# Fitting a nanobody to a mixed surface on DNA topoisomerase I

How does a binder cover exposed hydrophobic side chains when charged ones sit right beside them? Burying a greasy surface is usually rewarding, but burying a carboxylate without a polar partner is costly. A largely helical site on this piece of DNA topoisomerase I, from the TACK group of archaea, poses both problems at once.

The target sequence: MKCRICNREALEKYCELHEKAYRNIVQKYDSWKRAMDVSWKEYLNEIAKNPYTGSWAKEVAEQLLKNEDR

The starting nanobody (VHH), 122 residues long: EVQLLESGGGEVQPGGSLRLSCAASGFTFSSYYMSWYRQAPGKQREWVSTISKKGRTMYAESVKGRFTISRDNAKNTLYLQMSSLRAEDTAVYYCAKIKYFMYFTPGGVDSWGQGTLVTVKP

Predicted structure:
Amino acid sequence: MKCRICNREALEKYCELHEKAYRNIVQKYDSWKRAMDVSWKEYLNEIAKNPYTGSWAKEVAEQLLKNEDR
Amino acid sequence: EVQLLESGGGEVQPGGSLRLSCAASGFTFSSYYMSWYRQAPGKQREWVSTISKKGRTMYAESVKGRFTISRDNAKNTLYLQMSSLRAEDTAVYYCAKIKYFMYFTPGGVDSWGQGTLVTVKP
């Protein structure tokens, strides 16, 4: 099956590179929520708009915001 | 126009205290994360503390337990209470309106104040 973001093969939702970025986003969210009480949407918006975010992470954050999924 | 005006700097002995204030105008103050940065002579501007829109706080390790950031959204004012001051705290202190709250570097800052000098005598 195809990655939700690109034309590469997907294991489930994303290709290997986008899946790695997705896992990292999910893993780090708990720390930011505890520190700053940030919502999941606010966290994703910050990742998507930040020019220092890697392209893989930015693309995953944008896809999650579009679908309103976790 | 965004304006940030710091005050409260001055000279103090080691172990002393100062309270810095930052009067903010030209934006909806309560909608933004706010920070203090400082710059010692010959050094890069460094992050000191951040306060969220909801009042959650984070501190650089070097100031934890000695400095307290706070905000009064009704007065559009940011504060930094400094205590147990040391010679290495000598710097120009800057109020900052935050653009990217996940970054504790100047690249995450939208707007700066002009600074207020804090001098801790040796």
């Amino acid at each position: 099956m195809k990655c939700r973001i690109c034309n590469r093969e997907a294991l489930e939702k994303y290709c290997e590179l986008h899946e790695k970025a997705y896992r990292n986003i999910v893993q780090k969210y708990d720390s930011w929520k505890r520190a700053m009480d940030v919502s999941w949407k606010e966290y994703l918006n910050e990742i998507a708009k930040n020019p220092y975010t890697g392209s893989w992470a930015k693309e995953v954050a944008e896809q999650l915001l579009k679908n309103e999924d976790r | 126009e965004v304006q940030l005006l710091e005050s409260g700097g001055g000279e103090v002995q080691p172990g002393g205290s100062l309270r810095l204030s930052c009067a903010a105008s030209g934006f909806t103050f309560s909608s933004y994360y706010m920070s203090w940065y400082r710059q010692a002579p010959g050094k890069q501007r460094e992050w000191v503390s951040t306060i969220s829109k909801k009042g959650r706080t984070m501190y650089a390790e070097s100031v934890k337990g000695r400095f307290t950031i706070s905000r009064d959204n009704a007065k559009n004012t940011l504060y930094l209470q400094m205590s147990s001051l040391r010679a290495e705290d000598t710097a120009v202190y800057y109020c900052a309106k935050i653009k990217y709250f996940m970054y504790f570097t100047p690249g995450g800052v939208d707007s700066w104040g002009q600074g207020t000098l804090v001098t801790v005598k040796p």

Numbering runs sequentially along each chain and follows no antibody scheme. The target presents W32 and M36 near the acidic D37, E42 and E46, followed by a loop carrying N50, P51 and Y52. Of the nanobody's three binding loops, CDR1 and CDR2 gather around target M36, while CDR3 stretches from target W32 to Y52.

Each trial is compared with the best design so far, called the reference. All structures and binding effects here are computed, not measured, and may be mistaken.

## Y33I+Y100T

What happens when two binder tyrosines, in CDR1 and CDR3, become smaller? Y33I+Y100T is computed to be strongly unfavorable. In the reference, Y33 touches target M36 and hydrogen-bonds to E42, while Y100 lies across target E46, K49, N50 and P51. The variant has no reliable docked position. Lost ring surface is a plausible cause, but neither substitution can be singled out.

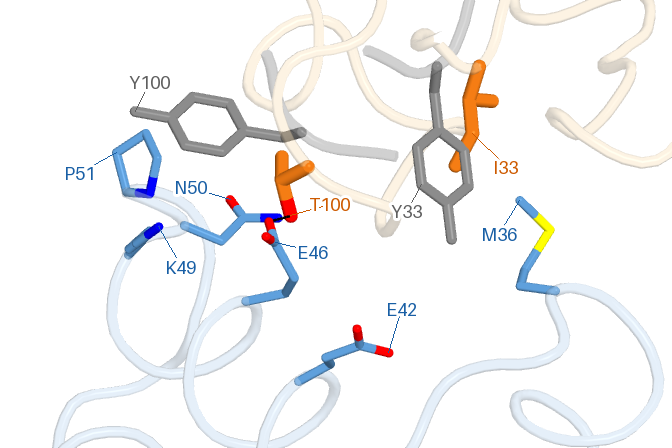
Y33I+Y100T near target M36, E42, E46 and P51, with old side chains in gray, new ones in orange and target residues in blue. In every panel, a dashed line is a polar contact in that particular model; the text counts only contacts that most of the models share.

## T57A+Y103T

How does the binder respond to T57A in CDR2 with Y103T in CDR3? The pair is computed to be favorable and becomes the reference. Y103 rested against target N50 and Y52, hydrogen-bonding to the latter's backbone; T103 still touches Y52 and bonds to N50 instead. A57 grazes target A35 and M36, where threonine had no consistent contact.

Elsewhere, binder M58 gains target W32 and A35, although binder K54 loses its salt bridge to D37 and binder Y100 leaves E46. CDR2 may be settling closer, but the substitutions share the credit.

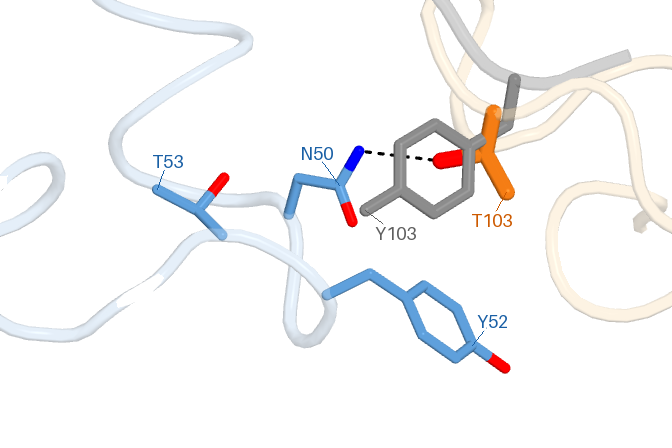
Y103T beside target N50, Y52 and T53.

## Y33N

Can asparagine stand in for the CDR1 tyrosine? Y33N is computed to be highly unfavorable, with no dependable complex. The ring lay against target M36, and a short polar amide is probably a poor partner for methionine.

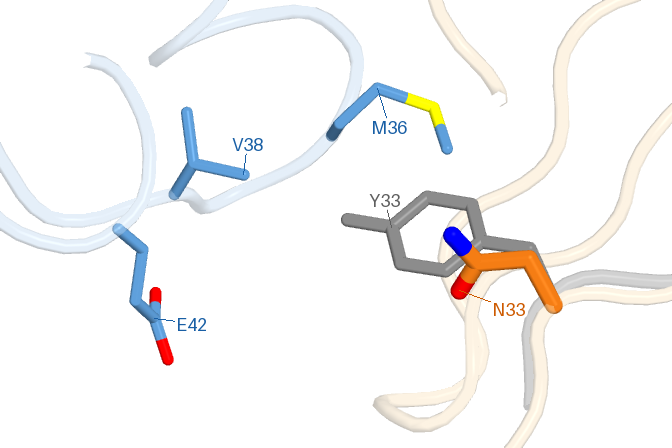
Y33N with target M36, V38 and E42.

## M58N+M102K+G107F

What if two methionines turn polar and a CDR3 glycine gains a ring? M58N+M102K+G107F is computed to be very unfavorable and cannot be placed with confidence. Binder M58 covered target W32, A35 and M36, and binder M102 met W32, Y43, E46 and I47, whereas G107 only skimmed target Y52. An amide and a charge would be expected to suit those largely nonpolar surroundings badly, though the new ring may contribute.

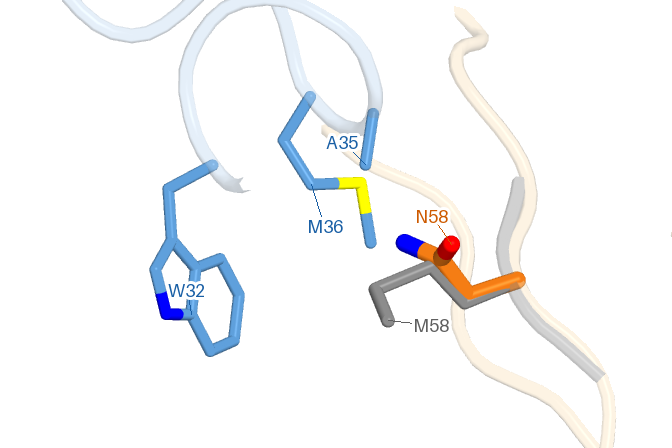
M58N, with the variant laid onto the earlier design's pose, near target W32, A35 and M36.

## Y33R+Y100F+G107Q

Does Y33R+Y100F+G107Q shift the balance? It is computed to be about neutral, so the reference stays. Binder R33 keeps contact with target M36, hydrogen-bonds to its backbone and forms a salt bridge with E42. F100 spans target E46 and K49 through P51 without needing a hydroxyl, and Q107 leans on target Y52.

CDR2 also rearranges, with S52 and K54 reaching target D37 and R56 leaving M36. Arginine's long stem may replace some of the ring at position 33, but the added contacts bring no net predicted gain.

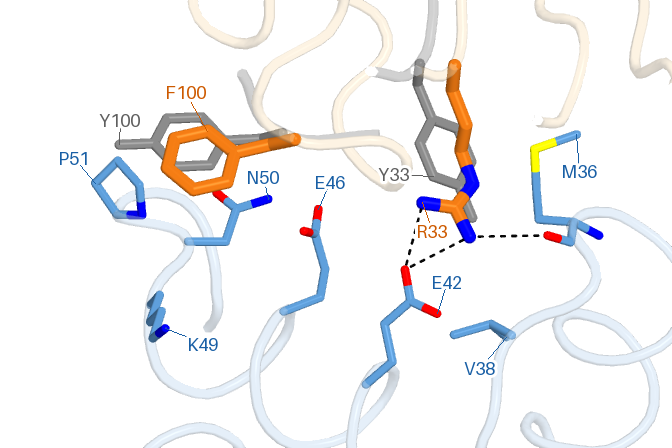
Y33R+Y100F among target M36, E42, E46, K49, N50 and P51.

## Y33E+F101V

How do an acid in CDR1 and a valine in CDR3 fare? Y33E+F101V is computed to be strongly unfavorable, leaving no credible arrangement. Binder F101 touched target W32, V38 and E46 and made a backbone hydrogen bond to E46. Valine may be too short for that space, and glutamate in place of Y33 would put negative charge beside target M36 and near E42.

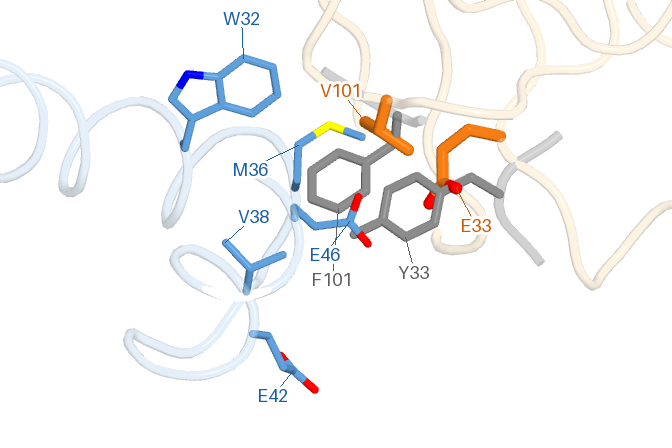
Y33E+F101V with target W32, M36, V38, E42 and E46.

## S52Y

Is there room for tyrosine at binder position 52, in CDR2? S52Y is computed to be heavily unfavorable. Serine only brushed target M36, and the variant finds no convincing fit. A broad, rigid ring may be the difficulty, since it cannot bend around its neighbors.

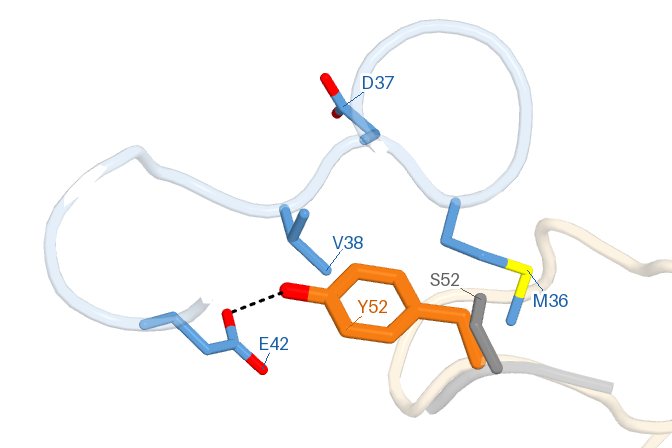
Binder S52Y near target M36, D37, V38 and E42.

## T50L+R56F+F101L

What comes of three nonpolar replacements across CDR2 and CDR3? T50L+R56F+F101L is computed to make little difference and is not kept. Binder L50 adds target W32 to its M36 contact. F56 stays against target M36 and D37 but lacks arginine's hydrogen bond to the R34 backbone. L101 retains target W32 and E46, without the V38 contact or the backbone bond. Gains and losses may cancel.

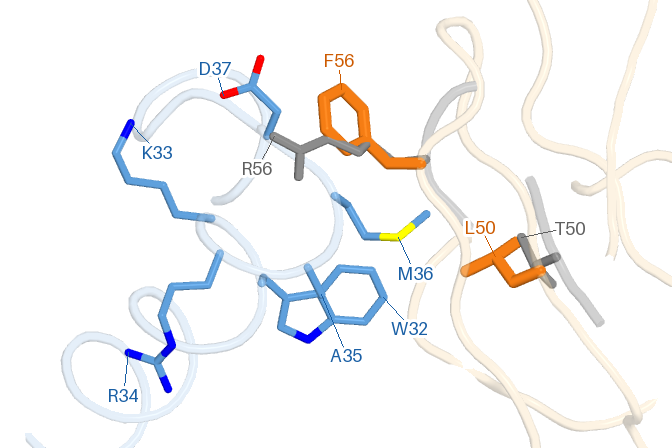
T50L+R56F along target W32 through D37.

## Y100D+F101R

Can two neighboring CDR3 rings give way to charges? Y100D+F101R is computed to be sharply unfavorable, and its placement is uncertain. Binder Y100 covered target K49, N50 and P51, and F101 covered W32, V38 and E46. Pairing the new charges with K49 and E46 looks reasonable on paper, but probably cannot repay the lost packing and the cost of shedding water.

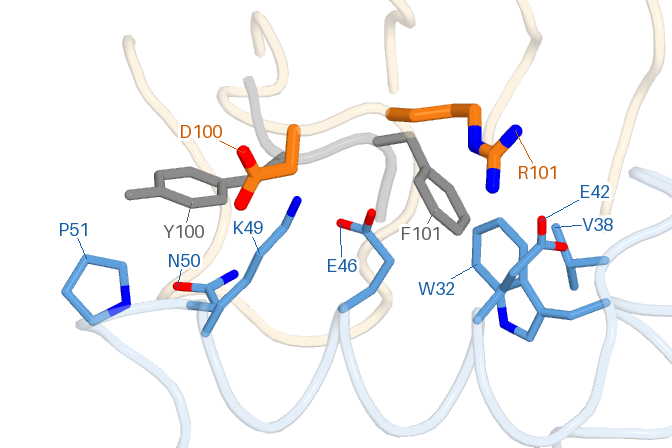
Y100D+F101R with target W32, V38, E46, K49 and P51.

## R56F

What does R56F do alone? It is computed to be roughly neutral, and the reference is unchanged. The hydrogen bond to the target R34 backbone disappears again, while contact with M36 and D37 survives. That bond appears dispensable when a ring covers the same surface.

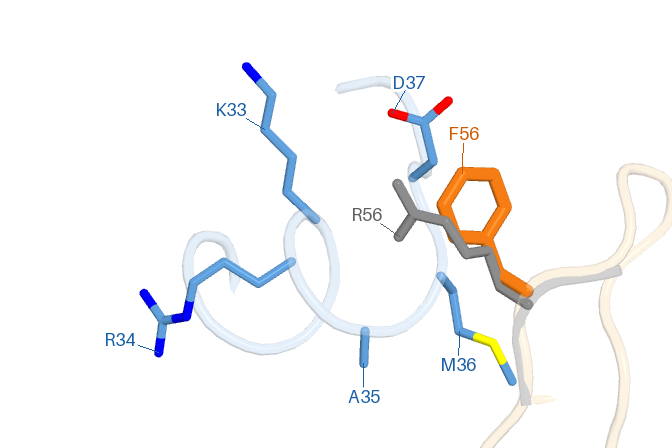
R56F beside target R34, A35, M36 and D37.

## F104Y

Does one added hydroxyl in CDR3 matter? F104Y is computed to be unfavorable. Either ring meets target W32, while binder R56 shifts from target D37 to A35. These contacts do not clearly explain the loss, though partial burial of an unpaired hydroxyl is one possibility.

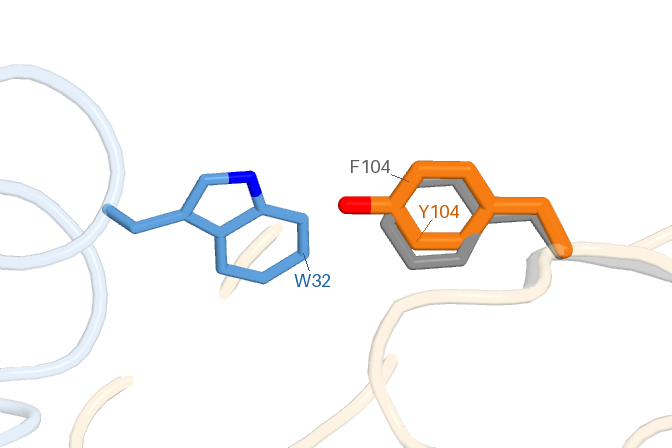
F104Y next to target W32.

## M102F+F104W

What about larger aromatics in CDR3? M102F+F104W is computed to be very unfavorable and yields no trustworthy complex. Both original residues touched target W32, with M102 also reaching Y43, E46 and I47. Flexible methionine may fit between these helical residues in a way that a ring cannot, or the tryptophan may crowd the site.

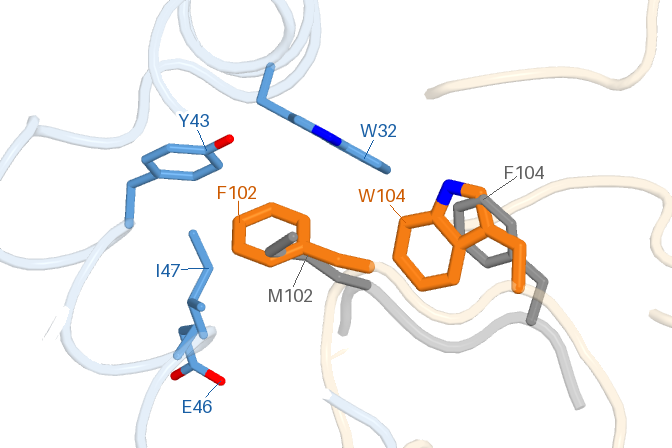
M102F+F104W with target W32, Y43, E46 and I47.

## T103W

How does position 103 take a ring again? T103W is computed to be unfavorable. Like threonine, tryptophan hydrogen-bonds to target N50 and touches Y52, and it adds packing against N50. The contacts alone do not account for the decline; its bulk may be awkward for the CDR3 loop.

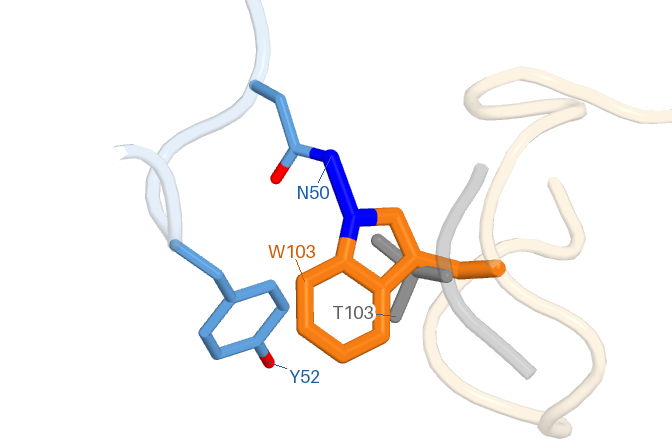
T103W beside target N50 and Y52.

## F101L

What does leucine at position 101 do by itself? F101L is computed to be favorable and joins the reference. It keeps target W32, E46 and the backbone hydrogen bond, and exchanges V38 for M36. Binder K99 gains a backbone hydrogen bond to target K49, and binder S52 closes on M36 as T50 withdraws.

Leucine may let the loop seat more comfortably. The same substitution was part of the neutral T50L+R56F+F101L, which suggests that its companions masked the benefit.

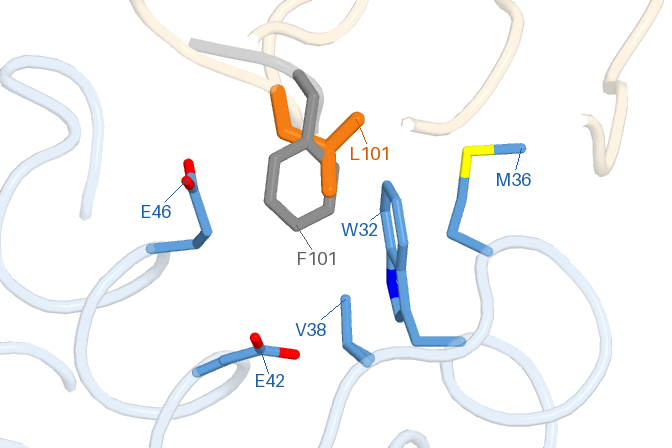
F101L among target W32, M36, V38, E42 and E46.

## R56K

Are arginine and lysine interchangeable at this CDR2 position? R56K is computed to be essentially neutral and is not carried forward. Lysine preserves the hydrogen bond to the target R34 backbone and the M36 contact, and also touches D37. Either long, basic side chain seems adequate.

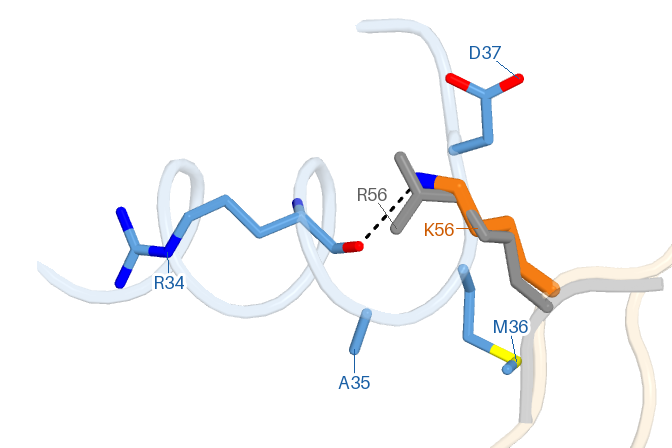
R56K near target R34, A35, M36 and D37.

## S52R+R56Y+T103L

What follows from S52R+R56Y in CDR2 together with T103L in CDR3? The combination is computed to be favorable, and all three enter the reference. Binder R52 keeps serine's contact with target M36, hydrogen-bonds to the M36 and D37 backbones and forms a salt bridge with E42. Y56 gives up the bond to target R34 and lies over A35, M36 and D37. L103 loses the bond to target N50 but stays against Y52.

In addition, binder K53 pairs with target D37, and binder T50 returns to M36. Unlike tyrosine, arginine at position 52 may be flexible enough to thread toward polar partners, although this trial does not isolate its effect.

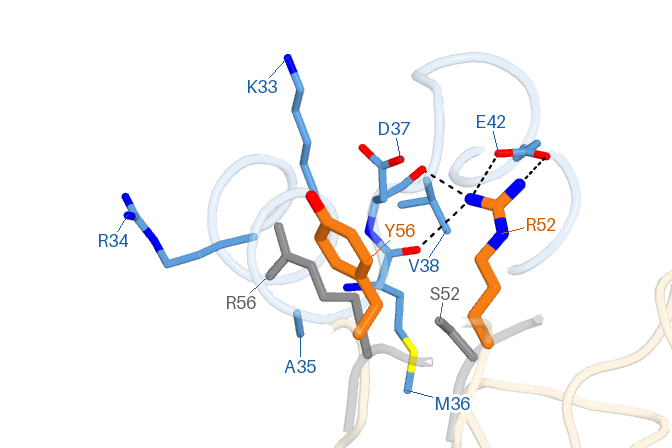
S52R+R56Y with target R34, A35, M36, D37 and E42.

## A57G

How much does a single CDR2 methyl group count? A57G is computed to be strongly unfavorable. Alanine's light touch on target A35 and M36 goes, as do binder T50's contact with M36 and binder K53's salt bridge to D37. So small a contact hardly explains so large an effect, and glycine may instead loosen the whole loop.

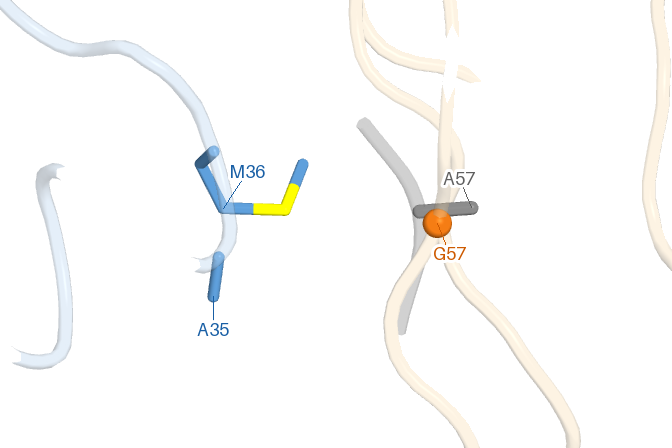
A57G beside target A35 and M36.

## Y33F+Y56N+A57M

Where does Y33F+Y56N+A57M leave the design? It is computed to be highly unfavorable. Locally, little changes: F33 still meets target M36, M57 still grazes A35 and M36, and N56 keeps tyrosine's partners while adding a bond to the target R34 backbone. However, binder T50 and K53 again lose M36 and D37, respectively. The resemblance to A57G hints at a displaced CDR2, but any of the three substitutions could be responsible.

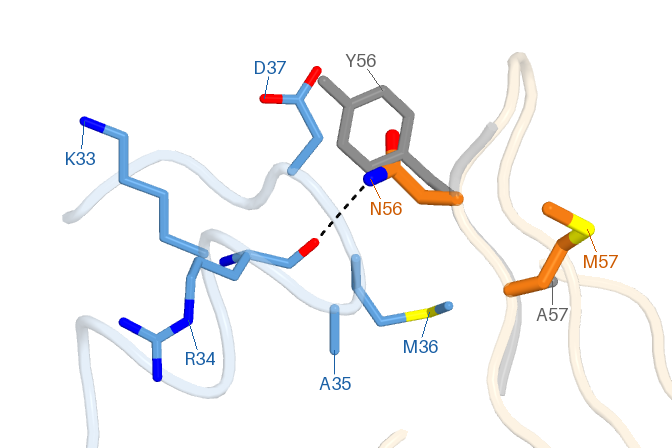
Y56N+A57M along target K33 through D37.

## Y33F+T50S+L101I

What do three conservative substitutions add up to? Y33F+T50S+L101I is computed to be strongly unfavorable, with no well-defined binding position. Binder Y33, T50 and L101 all touched target M36, and L101 also met W32 and E46. Removing a hydroxyl and a methyl while moving a branch point may disturb that shared fit. Y33F occurs in both this trial and the previous one, but is never tested alone.

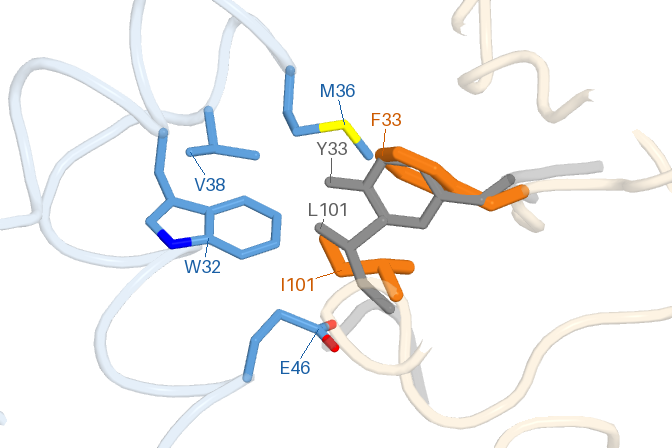
Y33F+L101I with target W32, M36, V38 and E46.

## The best design in the series

The top-ranked variant is the reference established by S52R+R56Y+T103L. Relative to the start it carries S52R+R56Y+T57A+F101L+Y103L, and it is computed to be far more favorable, with moderate confidence in the modelled interface.

Its sequence: EVQLLESGGGEVQPGGSLRLSCAASGFTFSSYYMSWYRQAPGKQREWVSTIRKKGYAMYAESVKGRFTISRDNAKNTLYLQMSSLRAEDTAVYYCAKIKYLMLFTPGGVDSWGQGTLVTVKP

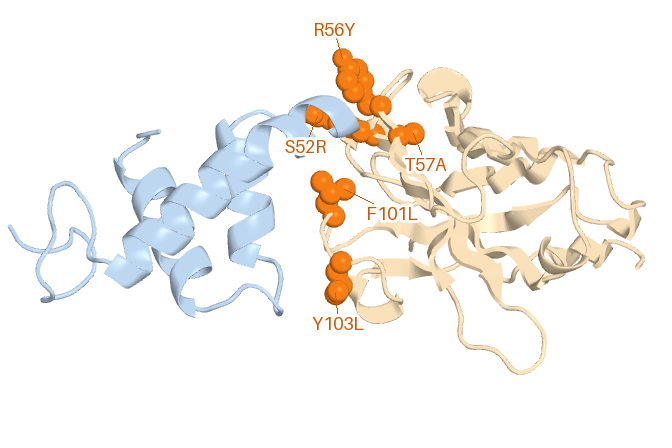
The whole final complex, with the target in pale blue, the binder in pale orange and side chains that differ from the start as orange spheres.

## What this target wants from a binder

The predictions favor a hydrophobic cover for target W32 and M36, supplied by binder Y33, T50, M58, L101, M102 and F104. Shape matters within it: leucine is preferred to phenylalanine at 101, and phenylalanine to tyrosine at 104. Position 33 appears to need a substantial side chain, with tyrosine retained and arginine tolerated in one combination.

Around that center, the models favor positive charge facing the acids, with binder R52 reaching target E42 and binder K53 reaching D37. Alanine is the preferred residue at binder position 57, while position 56 accepts either a ring or a long basic side chain. Along the target's K49 to Y52 stretch, the better designs place an aromatic at binder position 100 and a modest threonine or leucine at 103.

The predictions argue against asparagine at binder position 33, tyrosine at 52, glycine at 57 and tryptophan at 103. With less certainty, because the substitutions came in groups, they also discourage polar or charged replacements at 58 and 100 through 102, valine or isoleucine at 101, and bulkier rings at 102 and 104.